# Reshaping an antibody against a bacterial monooxygenase

An arginine on a loop is the most distinctive residue of this site, and the starting antibody Fv meets it with a salt bridge and two backbone hydrogen bonds. The target is an antibiotic biosynthesis monooxygenase from Alphaproteobacteria. Every structure and effect described here rests on prediction, not measurement.

Target: MLIIAGHFKVPPTRRQAFVDAHADLVERARAYPGCLDLSISEDPFDQSRVNMVELWESEAVLNAWRKISNPPKTGIELQDEHVQKHLISHSGPPF

Starting design: VH: QVQLQESGPGLVKPSQTLSLTCTVSGGSITDSNYSWSWIRQPPGKGLEWIGVIDHRGRPDYSPSLKSRVSISWDTSKNQFSLKLSSVTPADTAVYYCARDDVTSPALKLDYWGQGTMVTVSS VL: QSALTQPPSVSGTPGQSVTISCAGANNDVGKYTYISWYQQLPGTAPKLMIYKTSTRPSGIPDRFSGSKSGNTASLTISGLQAEDEADYYCASENVEEAAVFGTGTKLTVL

H: and L: mark the antibody's heavy and light chains, each numbered sequentially; target residues have no prefix. Each candidate is made from the incumbent, the best design so far.

## H:Tyr61 to Lys, H:Asp100 to Asn

Q: The backbone of H:Tyr61 (CDR-H2) hydrogen-bonds to Gln47, and H:Asp100 (CDR-H3) salt-bridges that arginine, Arg14. Are these replacements good or bad for binding?

A: Very bad, by prediction, with no reliable pose. Asparagine lacks the charge for the salt bridge, a plausible cause, though either replacement could contribute.

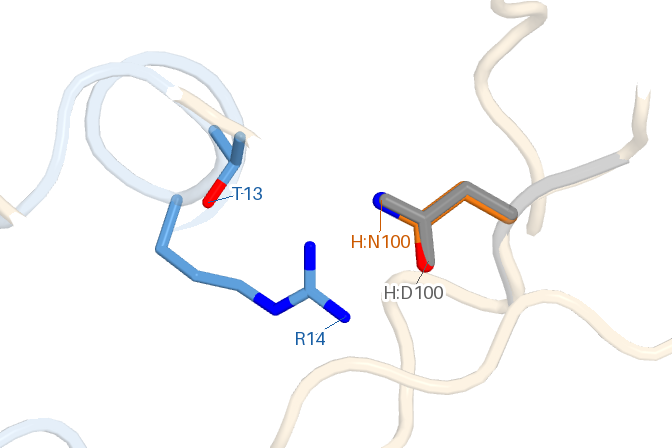
H:Asp100 (gray) to Asn (orange), laid onto the earlier pose, with target Thr13 and Arg14 in blue. Here and below, any dashes link polar atoms that lie close in one sampled model; the text goes by what most predictions agree on, which may be fewer bonds.

## H:Asp60 to Ser, H:Pro105 to Gly, L:Ala98 to Leu

Q: H:Asp60 hydrogen-bonds to Gln47, H:Pro105 rests against Gly75 and Ile76, and L:Ala98 (CDR-L3) touches Pro12. Does this candidate become less sticky?

A: Yes, it is predicted to be far less sticky, and its placement is uncertain. Glycine may loosen CDR-H3, among other possible causes.

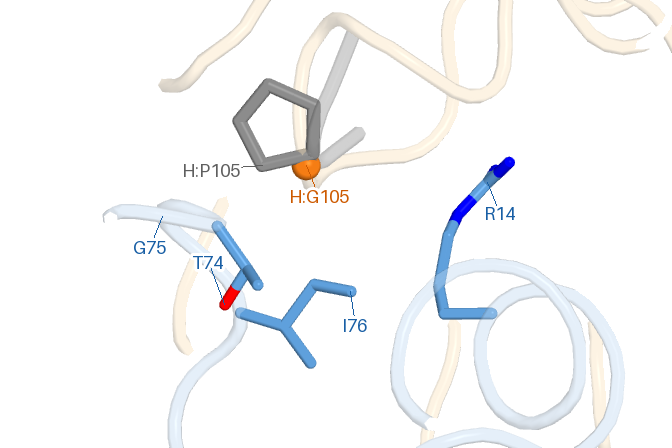
H:Pro105 to Gly, with Arg14, Gly75 and Ile76.

## H:Asp101 to Tyr, H:Leu107 to Phe, L:Lys31 to Phe

Q: H:Asp101 and H:Leu107 graze Arg14, while L:Lys31 (CDR-L1) brushes Gln79. Could you say whether three aromatic replacements are favorable?

A: No, they are modelled as strongly unfavorable, with no convincing pose. Added bulk and lost negative charge near Arg14 may be responsible.

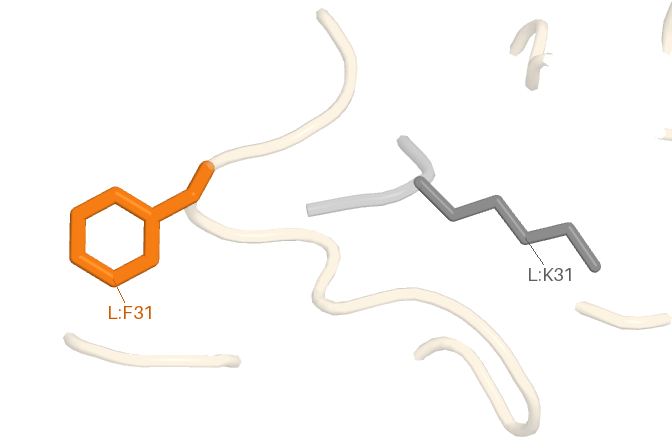
L:Lys31 to Phe, laid onto the earlier pose, with no target residue close enough to draw.

## H:Ala106 to Trp, L:Thr33 to Glu, L:Ala98 to Trp

Q: The H:Ala106 backbone hydrogen-bonds to Arg14, L:Thr33 hydrogen-bonds to Glu77, and L:Ala98 touches Pro12. Is this candidate going to bind worse?

A: Yes, far worse in the prediction, again without a dependable pose. Tryptophan might crowd Arg14, and glutamate might repel Glu77.

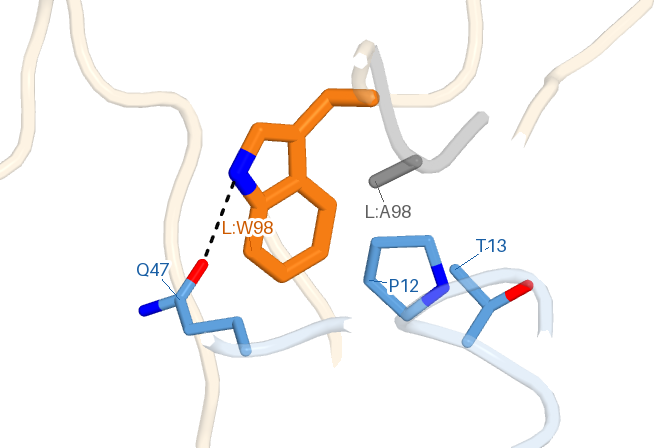
L:Ala98 to Trp, with Pro12, Thr13 and Gln47.

## H:Pro105 to Ala, L:Thr33 to Ile

Q: H:Pro105 covers Gly75 and Ile76, and L:Thr33 hydrogen-bonds to Glu77. Where does this candidate land relative to the incumbent?

A: On par, as computed, so the starting design stays. Alanine keeps Ile76, and isoleucine meets Gly75. A new backbone hydrogen bond from H:Ser32 to Gln16 may help offset lost bonds to Asp20 and Arg14.

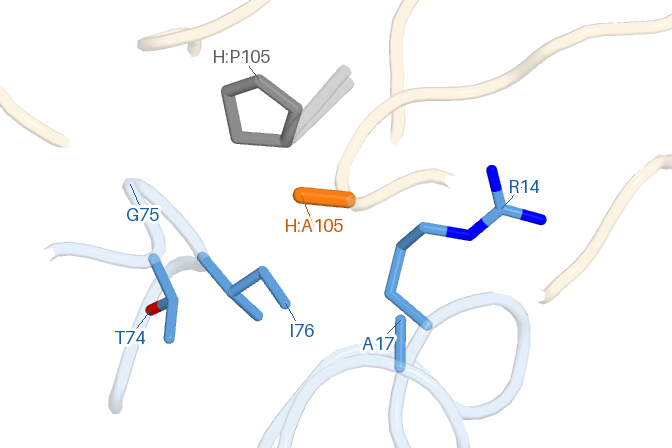
H:Pro105 to Ala, with Arg14, Gly75 and Ile76.

## H:Pro105 to Tyr, L:Tyr32 to Phe

Q: H:Pro105 lies on Gly75 and Ile76, while L:Tyr32 has no lasting target contact. Good or bad for binding?

A: Good, by prediction, and this becomes the incumbent. H:Tyr105 spreads across Ala17, Ala21, Thr74 and Ile76, while L:Phe32 has no steady partner. Broader packing may outweigh the lost salt bridge from H:Arg56 to Asp20.

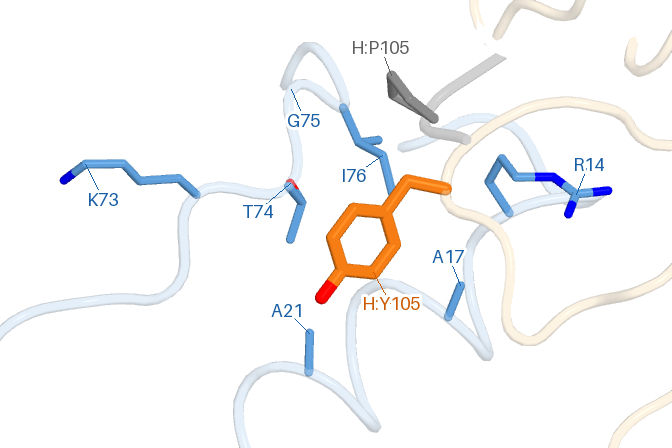
H:Pro105 to Tyr, with Ala17, Ala21, Thr74 and Ile76.

## H:Ser35 to Ala, L:Val29 to Ser, L:Val95 to Ser

Q: H:Ser35 (CDR-H1) and L:Val29 lack steady contacts, whereas L:Val95 nestles against Lys9, Val10, Pro11 and Gln79. Does the binder become less sticky?

A: Yes, it is expected to. L:Ser95 keeps Lys9 and hydrogen-bonds to Gln79, H:Ala35 grazes Thr13, and L:Ser29 stays unengaged. Reduced nonpolar packing and a lost bridge from H:Arg58 to Glu42 may explain the decline.

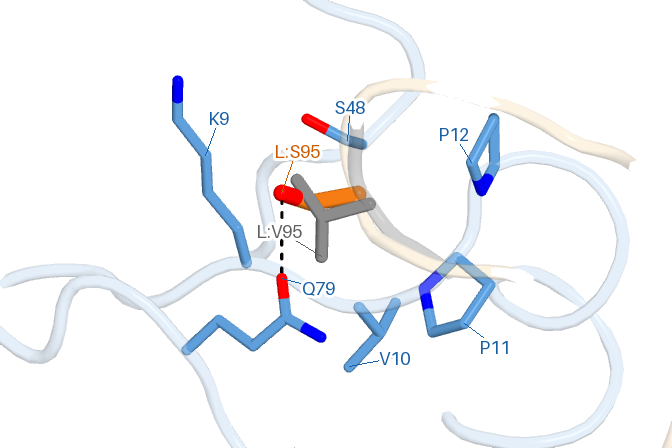
L:Val95 to Ser, with Lys9, Val10, Pro11 and Gln79.

## H:Asp60 to Leu, H:Tyr105 to Pro, L:Glu93 to Asp

Q: H:Asp60 now touches Pro12 and Gln47, H:Tyr105 spans the Ala17 helix and Ile76 loop, and L:Glu93 engages Pro11, Thr13 and Arg14. Are these changes favorable?

A: Yes, they are predicted to be, and all three carry forward. Leucine adds Thr13, proline returns to Gly75 and Ile76, and aspartate keeps glutamate's partners. H:Arg56 also regains Asp20. Leucine plausibly suits the Pro12 ring and Thr13 methyl group, though its effect is not isolated.

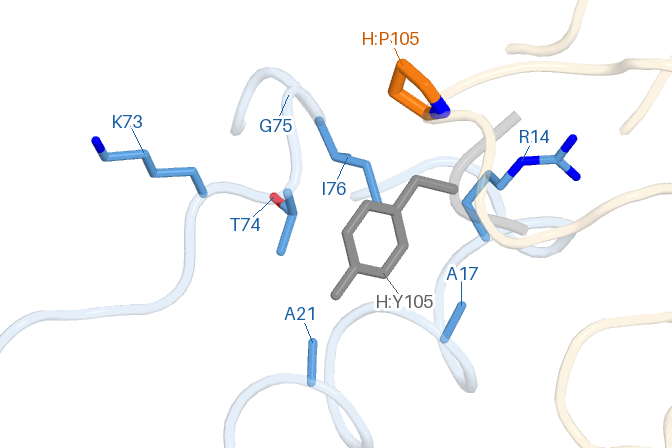
H:Tyr105 to Pro, with Ala17, Ala21, Gly75 and Ile76.

## H:Pro59 to Thr, L:Val95 to Ser

Q: H:Pro59 skims Gln47, and L:Val95 contacts Lys9, Val10, Pro11, Ser48 and Gln79. Will this candidate bind worse?

A: No, about equally in the prediction, and the incumbent stays. H:Thr59 brushes Gln16, and L:Ser95 makes a backbone hydrogen bond to Gln47. New heavy-chain contacts with Arg14 and Asp20 may balance the lost packing.

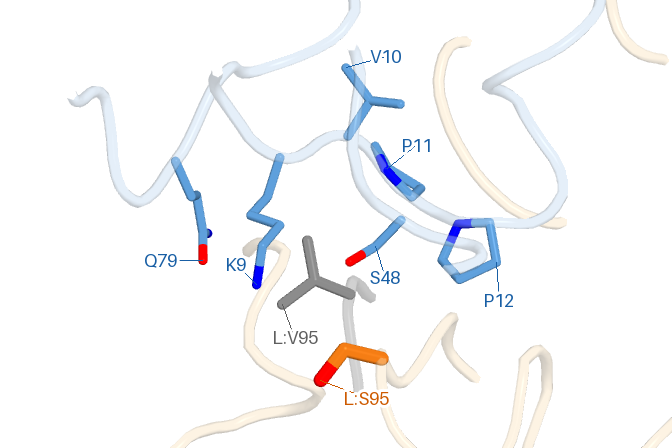
L:Val95 to Ser, with Lys9, Pro11, Ser48 and Gln79.

## H:Arg58 to Val, L:Ala98 to Trp

Q: H:Arg58 hydrogen-bonds to Gln16 and salt-bridges Glu42, while L:Ala98 just reaches Pro12 and Thr13. Where does this pair land?

A: Level with the incumbent, as computed, and it is not kept. Valine disengages, while tryptophan leans on Pro12 and Gln47. H:Arg56 switches from Asp20 to Glu42, perhaps covering for the missing arginine.

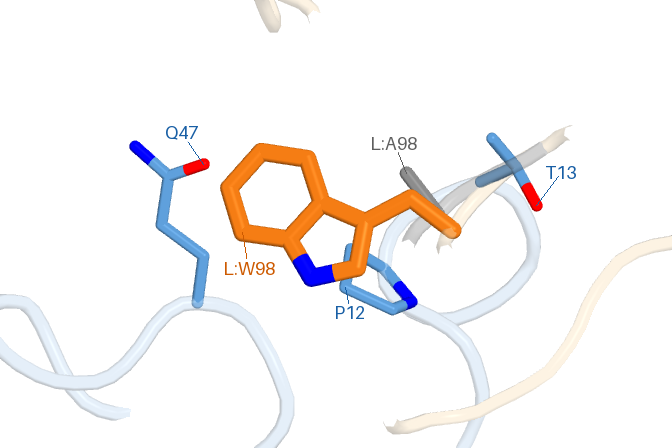
L:Ala98 to Trp, with Pro12, Thr13 and Gln47.

## H:Asp100 to Gln, H:Pro105 to Trp

Q: H:Asp100 salt-bridges Arg14, and H:Pro105 sits on Gly75 and Ile76. Is replacing them good or bad for binding?

A: Very bad, as modelled. Glutamine hydrogen-bonds to the Thr13 backbone instead. Tryptophan makes a backbone bond to Arg14 and covers Ala17, Phe18, Ala21, Thr74 and Ile76. That packing apparently cannot make up for lost salt bridges to Arg14 and, from H:Arg56, to Asp20.

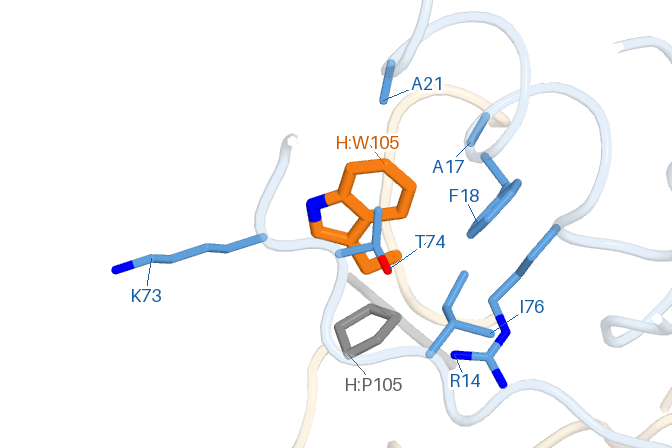
H:Pro105 to Trp, with Arg14, Ala17, Phe18 and Ile76.

## H:Leu60 to Pro, H:Pro105 to Ile

Q: H:Leu60 touches Pro12, Thr13 and Gln47, and H:Pro105 touches Gly75 and Ile76. Does the binder lose stickiness?

A: Yes, it is predicted to. Isoleucine keeps both partners, but H:Pro60 misses Thr13, and H:Asp54 comes near the like-charged Glu42. Either shift could account for the drop.

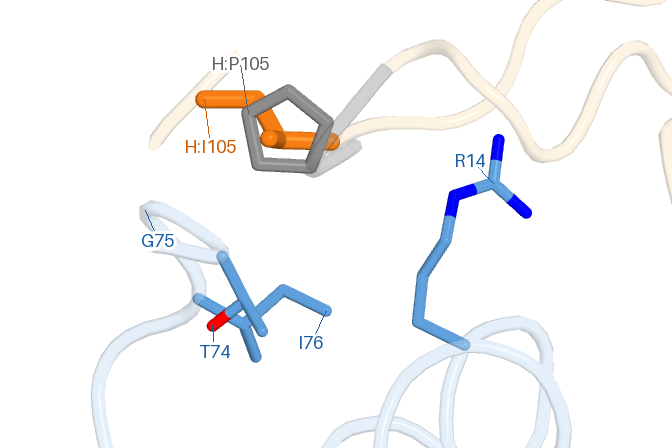
H:Pro105 to Ile, with Arg14, Gly75 and Ile76.

## H:Pro59 to Thr, L:Val29 to Lys

Q: H:Pro59 only skims Gln47, and L:Val29 has no steady target partner. Would you call these replacements favorable?

A: No, the computed effect is unfavorable. Contacts at both positions are unchanged and offer no explanation. Elsewhere, H:His55 loses its hydrogen bond to Gln16 and L:Val95 leaves Ser48, suggesting an indirect effect.

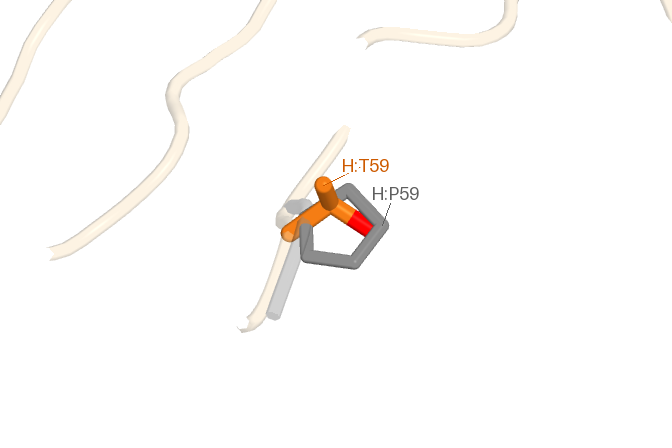
H:Pro59 to Thr, with no target residue close enough to draw.

## L:Lys31 to Phe, L:Val95 to Ser

Q: L:Lys31 now has no lasting contact, while L:Val95 meets Lys9 through Pro11, Ser48 and Gln79. Is binding going to be worse?

A: No, it is predicted to be better, and this becomes the incumbent. The L:Phe31 backbone hydrogen-bonds to Gln79, while L:Ser95 makes only glancing contacts. L:Phe32 gains Lys9, and H:Asp101 and H:Val102 engage Arg14. The loops may be settling differently; since both replacements also appear in rejected candidates, context seems to matter.

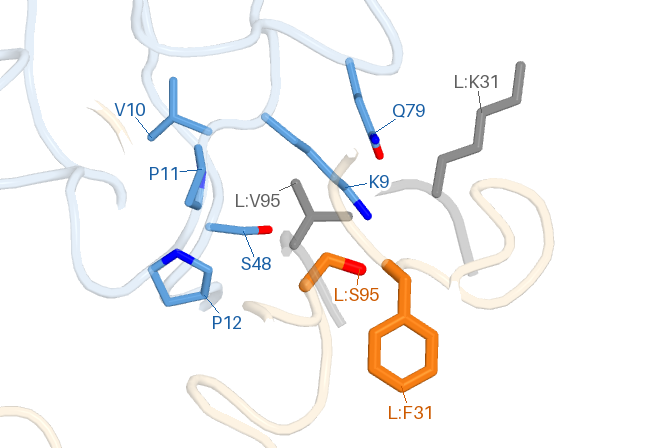
L:Val95 to Ser and L:Lys31 to Phe, with Lys9, Pro11, Ser48 and Gln79.

## H:Leu60 to Phe, L:Thr33 to Gly

Q: H:Leu60 lies against Pro12, Thr13 and Gln47, and L:Thr33 hydrogen-bonds to Glu77 through backbone and side chain. Where does this candidate land?

A: Far below the incumbent, by prediction. H:Phe60 misses Thr13 and glycine releases Glu77, losses that probably outweigh new L:Phe31 packing against Lys9, Gln79 and Asp80.

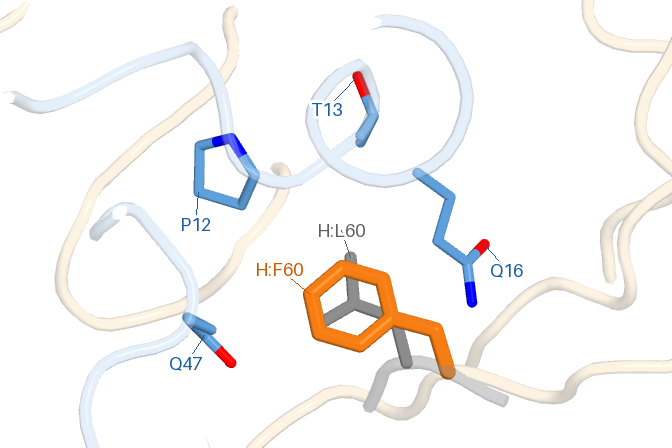
H:Leu60 to Phe, with Pro12, Thr13, Gln16 and Gln47.

## What this target wants

The best design carries H:Asp60 to Leu, L:Lys31 to Phe, L:Tyr32 to Phe, L:Glu93 to Asp and L:Val95 to Ser. It is predicted to bind far better than the start, with a confidently modelled interface.

Final design: VH: QVQLQESGPGLVKPSQTLSLTCTVSGGSITDSNYSWSWIRQPPGKGLEWIGVIDHRGRPLYSPSLKSRVSISWDTSKNQFSLKLSSVTPADTAVYYCARDDVTSPALKLDYWGQGTMVTVSS VL: QSALTQPPSVSGTPGQSVTISCAGANNDVGFFTYISWYQQLPGTAPKLMIYKTSTRPSGIPDRFSGSKSGNTASLTISGLQAEDEADYYCASDNSEEAAVFGTGTKLTVL

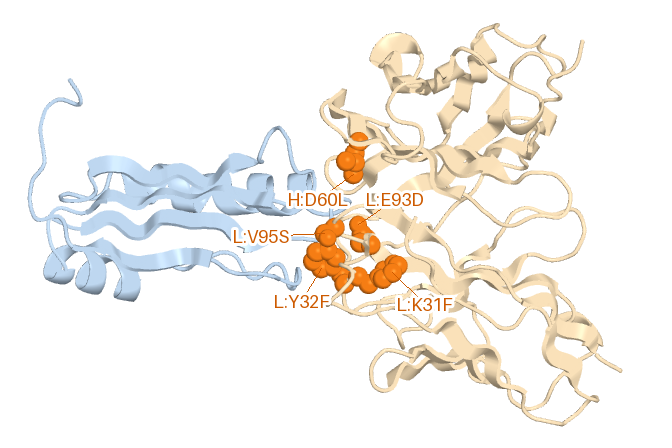
The final complex, with the target pale blue, the binder pale orange and changed side chains as orange spheres.

The predictions favor surrounding Arg14 with an acid at H:100 and backbone hydrogen bonds from H:Asp101, H:Ser104 and H:Ala106. They also favor positive charge facing Asp20 and Glu42, supplied by H:Arg56 and H:Arg58, although one candidate holds level without the latter.

Leucine looks best at H:60, as the only residue tried there that packs against Thr13. At H:105, proline suffices against Gly75 and Ile76, while alanine and tyrosine appear tolerated. In the light chain, the favored design sets aromatic L:Phe32 against Lys9 through Pro11, and hydrogen-bonds L:Asp93 to Thr13, L:Thr33 to Glu77, and L:Asn27 and the L:Phe31 backbone to Gln79.

The predictions discourage neutralizing H:Asp100, adding aromatic bulk at H:101, H:106 or H:107, placing glycine at H:105 or L:33, and facing Glu77 with another acid. Every candidate combines replacements, so each of these preferences remains an inference.